# Designing a nanobody against a PqqD family protein

The target was a PqqD family protein from Bacteroidota.

Target sequence: MEPSLIKDIALSDSGFIFNPVTGESFTVNPIGVGILNQLRLGKARQEILDQLVVEFQVDLEQAERDLMDFLNLLKHFRLVSSNE

Starting nanobody, numbered sequentially rather than by an antibody scheme: DVQLVESGGGSVQAGGSLRLSCAASGKSISSYLFGWFRQAPGKEREGVAAGASVAGFTYYADSVKGRFTVSLDNAENTVYLQMNSLKPEDTALYYCAAVPLRNPGGMKPGGFDYWGQGTQVTVSS

Backbone model:
């Protein structure tokens, strides 16, 4: 809930991300695509976490750490808002 | 604190390849975002690539996209920059830099806290 994708971010199913504000592009793996798609749909952090555990069959504690790390990485590249 | 040591620089003809290494010590590379930067004489330092283990994340500047590849080796605690199809314009001092993924704030300008000493890459025509 708190972090949300910056408006107008382009995402592809192949993991390509484009930020038209900065002109920068990025690549992520399928886990990253899954997280980004759920953020775009407005899913709460817990919903995203639950789906990561089910879909990728990973430990809940590790999934939570990875999600937090990925959100911080997105903030670093200005792909999410810290005020939302 | 993580300490970074770059290696793998050298001289190569245009069209050639080099692989730079950034050996990290003190902390696991899995906890950091890594950036590769370069500075040519008389120019400002510029970011050329970045990577993190989380989500298989990579970034490349337009000038190097398709030619450079970042990879991370957790077992060796080392980050690599594979540089292919090198051009004279790629001649620069290359730096590895890192920032913790869980940095609560107080980051230096440019977003990276830890820096290596740099390794020279020279591409002759």
């Amino acid at each position: 809930m708190e972090p949300s994708l910056i408006k107008d971010i382009a995402l592809s199913d192949s993991g390509f991300i484009f930020n038209p504000v900065t002109g920068e592009s990025f690549t992520v793996n399928p886990i990253g695509v899954g997280i980004l798609n759920q953020l775009r749909l407005g899913k709460a952090r817990q919903e995203i976490l639950d789906q990561l555990v089910v879909e990728f069959q990973v430990d809940l504690e590790q999934a939570e750490r990875d999600l937090m790390d990925f959100l911080n990485l997105l903030k670093h590249f200005r792909l999410v808002s810290s005020n939302e | 604190d993580v300490q970074l040591v770059e290696s793998g620089g050298g001289s190569v003809q245009a069209g050639g390849s080099l692989r730079l290494s950034c050996a990290a010590s003190g902390k696991s590379i899995s906890s950091y975002l890594f950036g590769w930067f370069r500075q040519a004489p008389g120019k400002e330092r510029e970011g050329v690539a970045a990577g993190a283990s989380v989500a298989g994340f990579t970034y490349y500047a337009d000038s190097v996209k398709g030619r450079f590849t970042v990879s991370l080796d957790n077992a060796e605690n080392t980050v690599y920059l594979q540089m292919n199809s090198l051009k004279p314009e790629d001649t620069a001092l290359y730096y590895c830099a890192a920032v913790p993924l869980r940095n609560p704030g107080g980051m230096k300008p440019g977003g990276f806290d830890y820096w290596g000493q740099g390794t020279q890459v020279t591409v002759s025509s």

Every structure and every change in binding described here was computed rather than measured.

## Glycine 56 to aspartate

For the binder carrying glycine 56 to aspartate, predicted association was strongly disfavored relative to the starting design, which remained the running best. Gly56, in the binder's CDR2 loop, had only grazed target Thr27, Val28 and Asn29. The variant could not be placed reliably on the target, so the cause was unclear, though a negative charge may be unwelcome here.

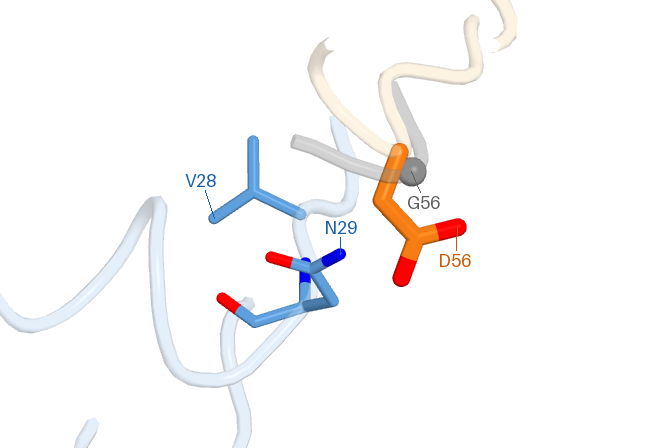
Glycine 56 to aspartate, overlaid on the earlier pose near target Val28 and Asn29, with the old side chain gray, the new one orange and target residues blue. The close-ups each come from a single predicted structure, whose polar contacts are dashed; the text follows the consensus of the predictions, so the two can differ.

## Leucine 101 to methionine

Checked in silico, leucine 101 to methionine looked like a wash and was not kept. Both side chains at this CDR3 position lay against target Asp69 and Leu73, although the backbone hydrogen bond to target Asn72 disappeared. A flexible nonpolar chain apparently covered this helix surface as well as a branched one.

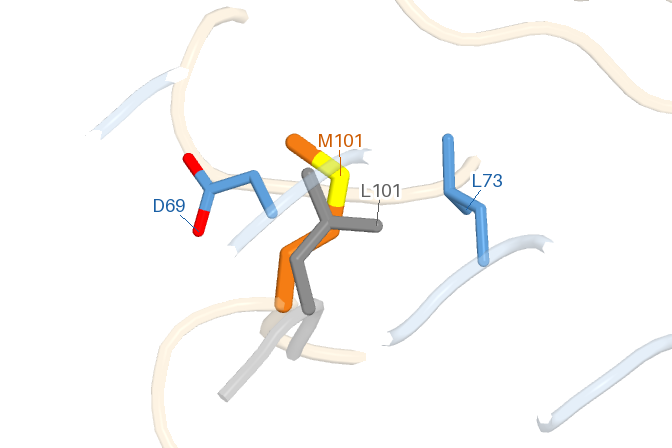
Leucine 101 to methionine, with target Asp69 and Leu73.

## Threonine 58 to methionine

Threonine 58 to methionine improved predicted binding, and this variant became the running best. The CDR2 residue kept its backbone hydrogen bond to target Thr27, and the differences appeared elsewhere. Binder Tyr60 gained a backbone bond to the backbone of target Ser25, while binder Pro104 settled against target Asn72 and bonded through its backbone to target His76.

In exchange, binder Leu33 left target His76, and binder Lys65 and Leu101 lost their hydrogen bonds to target Ser25 and Asn72, respectively. The benefit may have come from a small reseating that extended the backbone pairing along the target's strand.

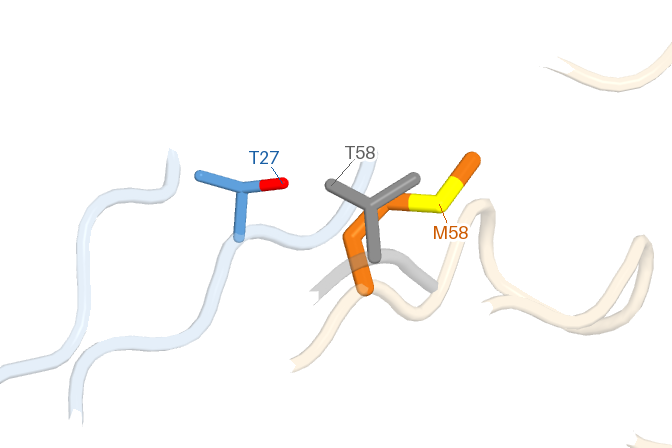
Threonine 58 to methionine, with target Thr27.

## Glycine 106 to proline

It seemed that glycine 106 to proline, placed in the running best, was inconsequential for predicted binding. The CDR3 glycine had brushed target His76, and proline made no lasting contact. Restricting the backbone at this peripheral spot apparently mattered little, and glycine stayed.

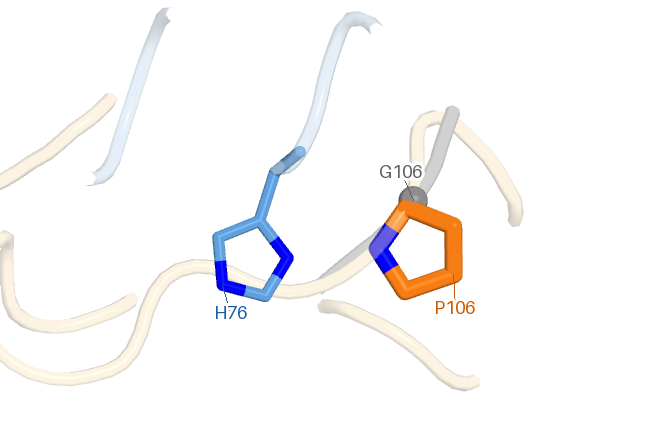
Glycine 106 to proline, with target His76.

## Alanine 55 to phenylalanine

With alanine 55 to phenylalanine, the binder may well hold the target more avidly, according to the prediction. This variant became the running best. In CDR2, alanine had touched target Phe70 and made a backbone-to-backbone hydrogen bond with target Asn29. Phenylalanine kept both and also reached target Ile31, Gly32, Ile35 and Asp66. The ring probably filled a largely hydrophobic pocket between helices that a methyl group had left open.

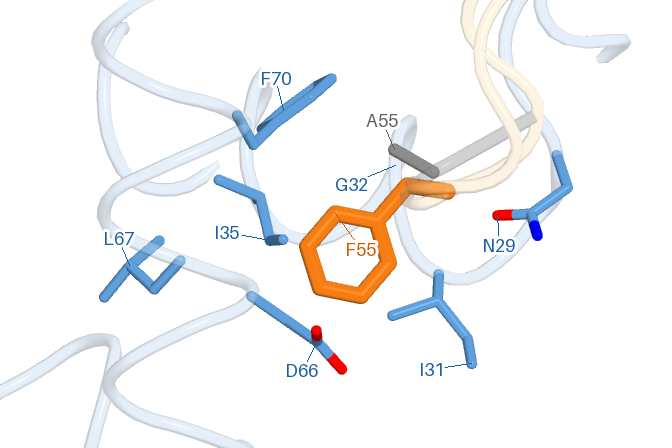
Alanine 55 to phenylalanine, with target Asn29, Ile31, Gly32, Ile35, Asp66 and Phe70.

## Leucine 101 to isoleucine

What the leucine 101 to isoleucine variant did to predicted binding was essentially nothing, so leucine stayed. Isoleucine rested on the same target residues, Asp69 and Leu73. Together with the methionine result, this suggested a site indifferent to the exact shape of a medium-sized hydrophobic side chain.

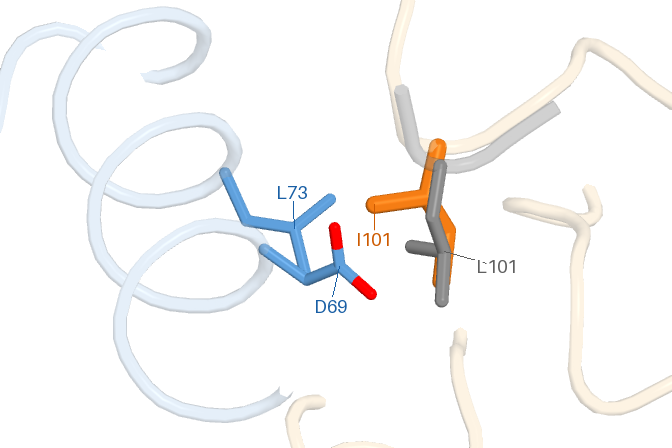
Leucine 101 to isoleucine, with target Asp69 and Leu73.

## Valine 54 to threonine, phenylalanine 55 to tyrosine, tyrosine 59 to glutamate, leucine 101 to lysine

For the binder carrying these four replacements, modelled association was strongly disfavored relative to the running best, and none was kept. In CDR2, binder Tyr59 had hydrogen-bonded to target Glu24, whereas glutamate put like charges side by side. Binder Lys101 formed a salt bridge with target Asp69 but gave up the packing on target Leu73.

Binder Tyr55 lost touch with target Gly32, and binder Thr54 shifted from target Asp66 to Asp69. The backbone bond between binder Tyr60 and target Ser25 also went. Charge repulsion and added polarity on hydrophobic surfaces were plausible causes, but their shares could not be separated.

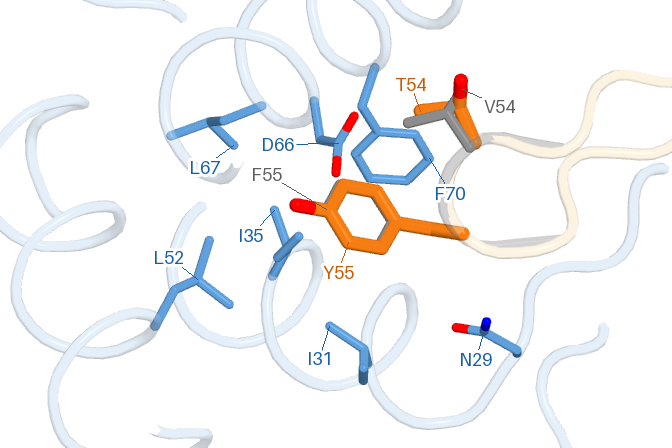
Phenylalanine 55 to tyrosine and valine 54 to threonine, with target Asn29, Ile31, Ile35, Asp66 and Phe70.

## Arginine 102 to glutamate

In silico, arginine 102 to glutamate came out even and was set aside. Either residue at this CDR3 position only skimmed target Asp69 and Asn72. Tolerance of a full charge reversal suggested that the side chain faced mostly solvent.

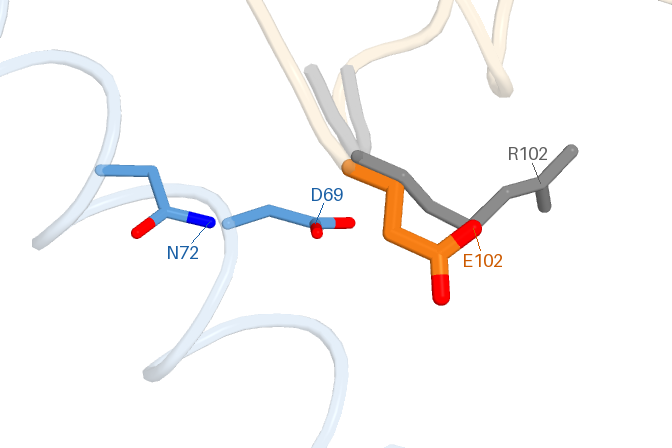
Arginine 102 to glutamate, with target Asp69 and Asn72.

## Phenylalanine 57 to asparagine, methionine 58 to threonine, arginine 102 to glycine, proline 104 to alanine

These replacements greatly weakened predicted binding, left no dependable pose and were discarded. Binder Phe57, in CDR2, had nestled against target Phe26, Phe70, Leu73 and Phe77, a hydrophobic cluster poorly suited to a small polar amide. That made it a likely culprit. However, the variant also undid the helpful Met58 and trimmed binder Pro104, which had lain against target Asn72, Leu73 and His76.

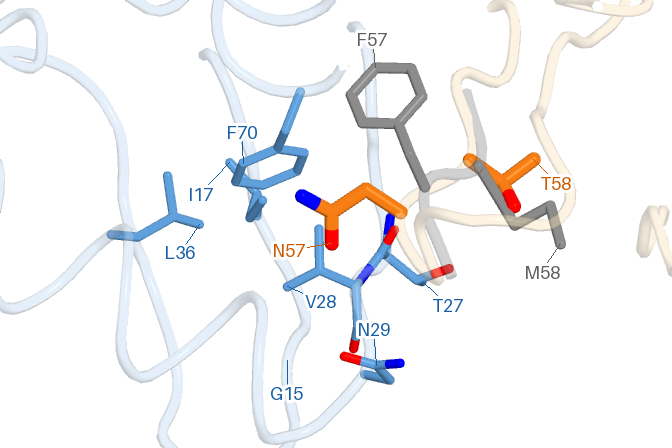
Phenylalanine 57 to asparagine and methionine 58 to threonine, overlaid on the earlier pose near target Thr27, Val28, Asn29 and Phe70.

## Proline 100 to leucine

Proline 100 to leucine, placed in the running best, seemed immaterial to computed binding. Neither residue at this CDR3 position made persistent contact with the target, so the added hydrophobic surface presumably had nothing to cover. Proline was retained.

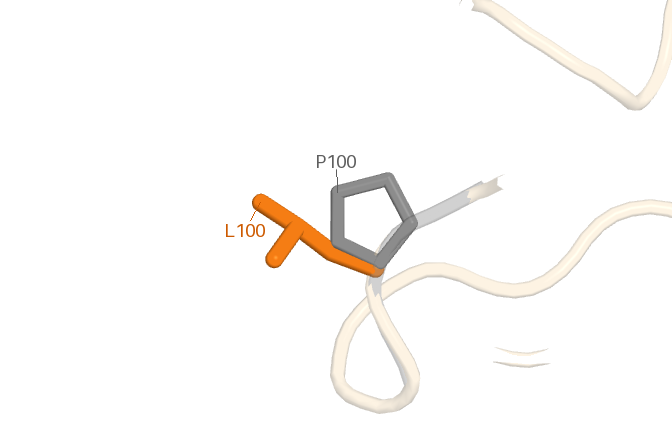
Proline 100 to leucine, with no target residue near enough to draw.

## Leucine 33 to isoleucine, phenylalanine 55 to asparagine, methionine 58 to asparagine, proline 104 to valine

With these replacements, the binder was expected to hold the target far less avidly, and the running best stood. No credible complex emerged. Putting asparagine in place of the binder's Phe55 ring probably left the pocket by target Ile31 and Ile35 poorly filled. The other changes could also have contributed, including reshaping binder Leu33, the CDR1 residue that had touched target Leu73 and Phe77.

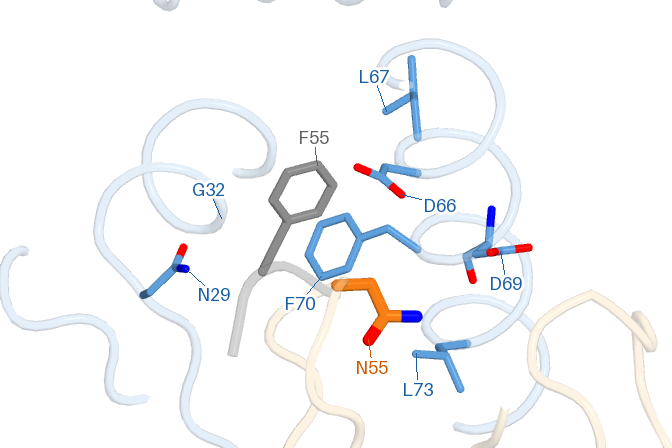
Phenylalanine 55 to asparagine, overlaid on the earlier pose near target Asn29, Gly32, Asp66 and Phe70.

## Valine 54 to asparagine, phenylalanine 55 to alanine, tyrosine 59 to leucine, proline 104 to serine

What this variant did to predicted binding was reduce it sharply, and it was dropped. Its position on the target was uncertain. The binder had lost the Phe55 ring and also Tyr59, which had bonded to target Glu24 and leaned on target Phe26 and Phe77. Earlier designs had docked with Ala55, so the other replacements, including the polar ones at binder positions 54 and 104, probably added to the damage.

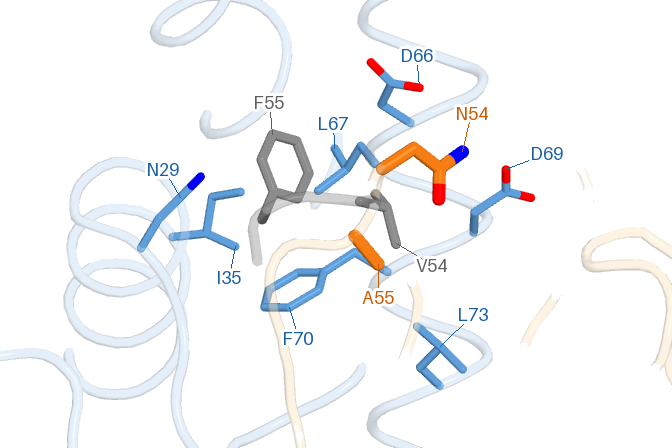
Phenylalanine 55 to alanine and valine 54 to asparagine, overlaid on the earlier pose near target Asn29, Ile35, Asp66 and Phe70.

## Methionine 58 to leucine

For the binder carrying methionine 58 to leucine, computed association was on par with the running best, so methionine stayed. The backbone bond to target Thr27 survived, though neighboring binder Phe57 slipped off target Phe70. Leucine thus matched methionine, which had beaten threonine, hinting that a longer nonpolar side chain suited this position.

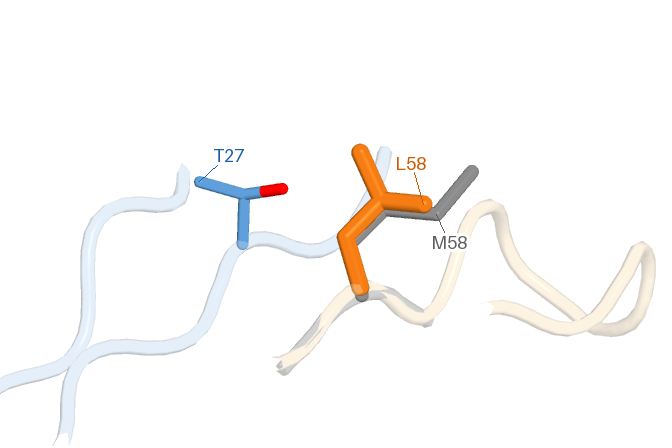
Methionine 58 to leucine, with target Thr27.

## Phenylalanine 34 to methionine, glycine 56 to arginine, proline 104 to valine, glycine 111 to serine

Checked in silico, this combination looked like an upgrade, and all four replacements entered the running best. Binder Arg56 rested on target Asn29, which glycine had hardly reached. Binder Val104 kept proline's contacts with target Leu73 and His76, including the backbone bond, but let go of target Asn72. Binder positions 34 in CDR1 and 111 in CDR3 had no stable target contact before or after.

Elsewhere, binder Tyr60 packed against target Ser25, and binder Leu101 regained its backbone bond to target Asn72. No single replacement could be credited. Still, arginine fitting at binder position 56 suggested that size alone had not been aspartate's problem.

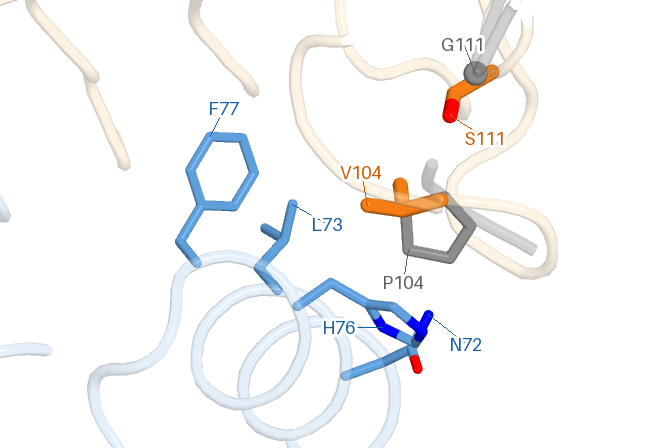
Proline 104 to valine and glycine 111 to serine, with target Asn72, Leu73, His76 and Phe77.

## Proline 100 to serine

Proline 100 to serine had no appreciable effect on predicted binding and was not adopted. Serine, like proline and leucine before it, stayed clear of the target. Polar and nonpolar residues alike seemed acceptable at this point in CDR3.

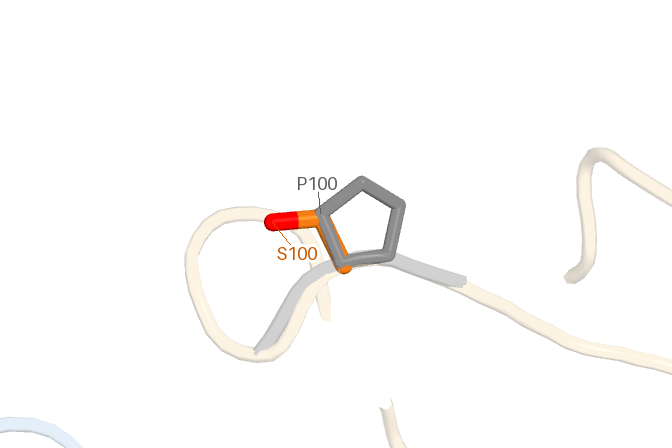
Proline 100 to serine, with no target residue close enough to show.

## Phenylalanine 55 to threonine, arginine 56 to tyrosine, phenylalanine 57 to aspartate, glycine 106 to serine

It seemed that these replacements, placed in the running best, were highly unfavorable to predicted binding. They gave no trustworthy pose and were rejected. Both CDR2 phenylalanines were gone, and aspartate would have brought a charge into the cluster around target Phe26, Leu73 and Phe77. This probably mattered more than the changes at binder positions 56 and 106, which had made lighter contacts, though the effects were not isolated.

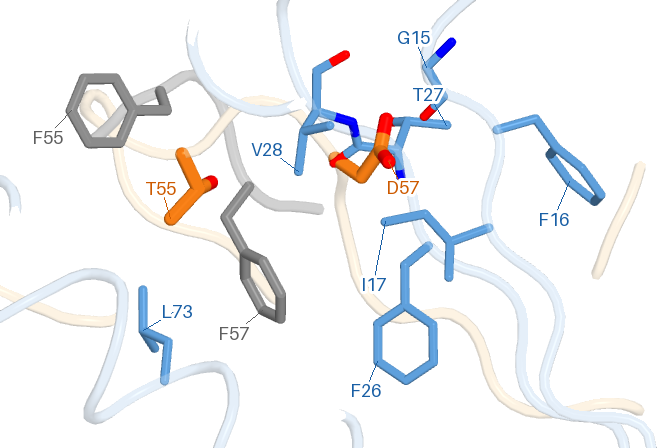
Phenylalanine 55 to threonine and phenylalanine 57 to aspartate, overlaid on the earlier pose near target Phe26, Thr27, Val28 and Leu73.

## Valine 54 to phenylalanine, phenylalanine 55 to tyrosine, leucine 101 to threonine, methionine 107 to valine

With these replacements, the modelled binder may well grip the target less avidly, so the running best was unchanged. Binder Phe54 spread from target Asp66 onto Asp69, Phe70 and Leu73, and binder Tyr55 kept phenylalanine's contacts. In CDR3, binder Val107 touched target Phe77 as methionine had.

Binder Thr101 hydrogen-bonded to target Asp69 but lost target Leu73 and the backbone bond to target Asn72. Binder Leu33 and Val104 also parted from target Phe77 and His76, respectively. The wider reach at position 54 may not have repaid this looser fit along the helix, and tyrosine's hydroxyl may have been costly to bury.

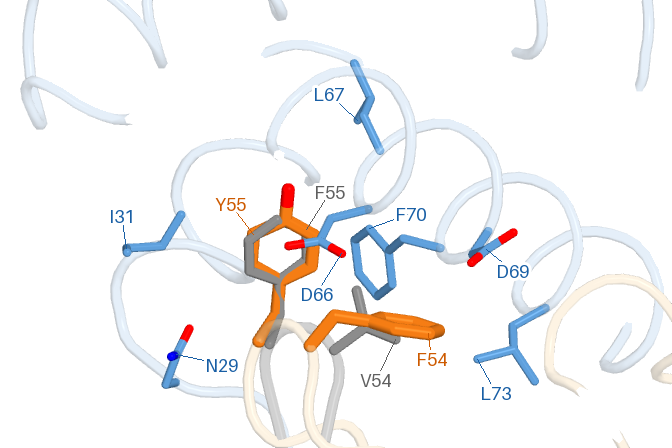
Phenylalanine 55 to tyrosine and valine 54 to phenylalanine, with target Asn29, Ile31, Asp66, Asp69, Phe70 and Leu73.

## Valine 54 to isoleucine

The valine 54 to isoleucine variant did essentially nothing to predicted binding, and valine stayed. Isoleucine traded contact with target Asp66 for contact with target Asp69, Phe70 and Leu73. Touching more of the helix brought no evident gain, and the contacts did not reveal why.

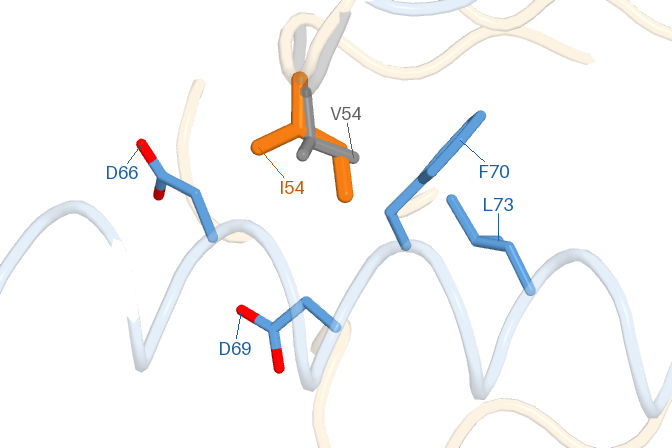
Valine 54 to isoleucine, with target Asp66, Asp69, Phe70 and Leu73.

## The final design and what the target wants

The best design overall carried Met34, Phe55, Arg56, Met58, Val104 and Ser111 as its replacements. It was predicted to bind far better than the starting nanobody, with a confidently modelled interface.

Final sequence: DVQLVESGGGSVQAGGSLRLSCAASGKSISSYLMGWFRQAPGKEREGVAAGASVFRFMYYADSVKGRFTVSLDNAENTVYLQMNSLKPEDTALYYCAAVPLRNVGGMKPGSFDYWGQGTQVTVSS

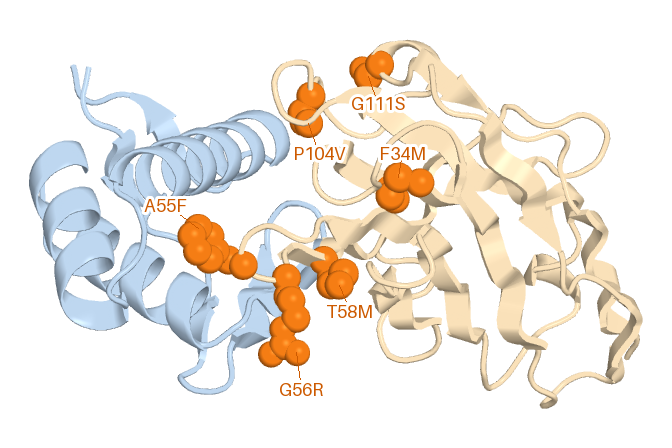
The whole final complex, with the target pale blue, the binder pale orange and side chains that differ from the start shown as orange spheres.

The predictions favored a binder that paired its backbone with the target's strand and covered the adjacent hydrophobic surface. Binder positions 55, 58 and 60 supplied the backbone bonds, to target Asn29, Thr27 and Ser25, respectively, and methionine or leucine served best at 58. Phenylalanine at binder position 55, in the pocket lined by target Ile31, Gly32, Ile35 and Phe70, had direct support from a single replacement. Binder Phe57 on the target's aromatic cluster and binder Tyr59 beside target Glu24 also appeared important, though they were changed only in combinations.

Along the target helix bearing Leu73, His76 and Phe77, the models favored nonpolar side chains: leucine, isoleucine or methionine at binder position 101, and valine or proline at 104, supported by binder Leu33 and Met107. Valine or isoleucine sufficed at binder position 54, while 100, 102 and 106 tolerated the single replacements tried.

The predictions argued most directly against aspartate at binder position 56, where arginine was accommodated. With less certainty about individual causes, they also disfavored small or polar residues at binder positions 55 and 57, an acid facing target Glu24, and giving up hydrophobic contact with target Leu73 for a polar bond to target Asp69.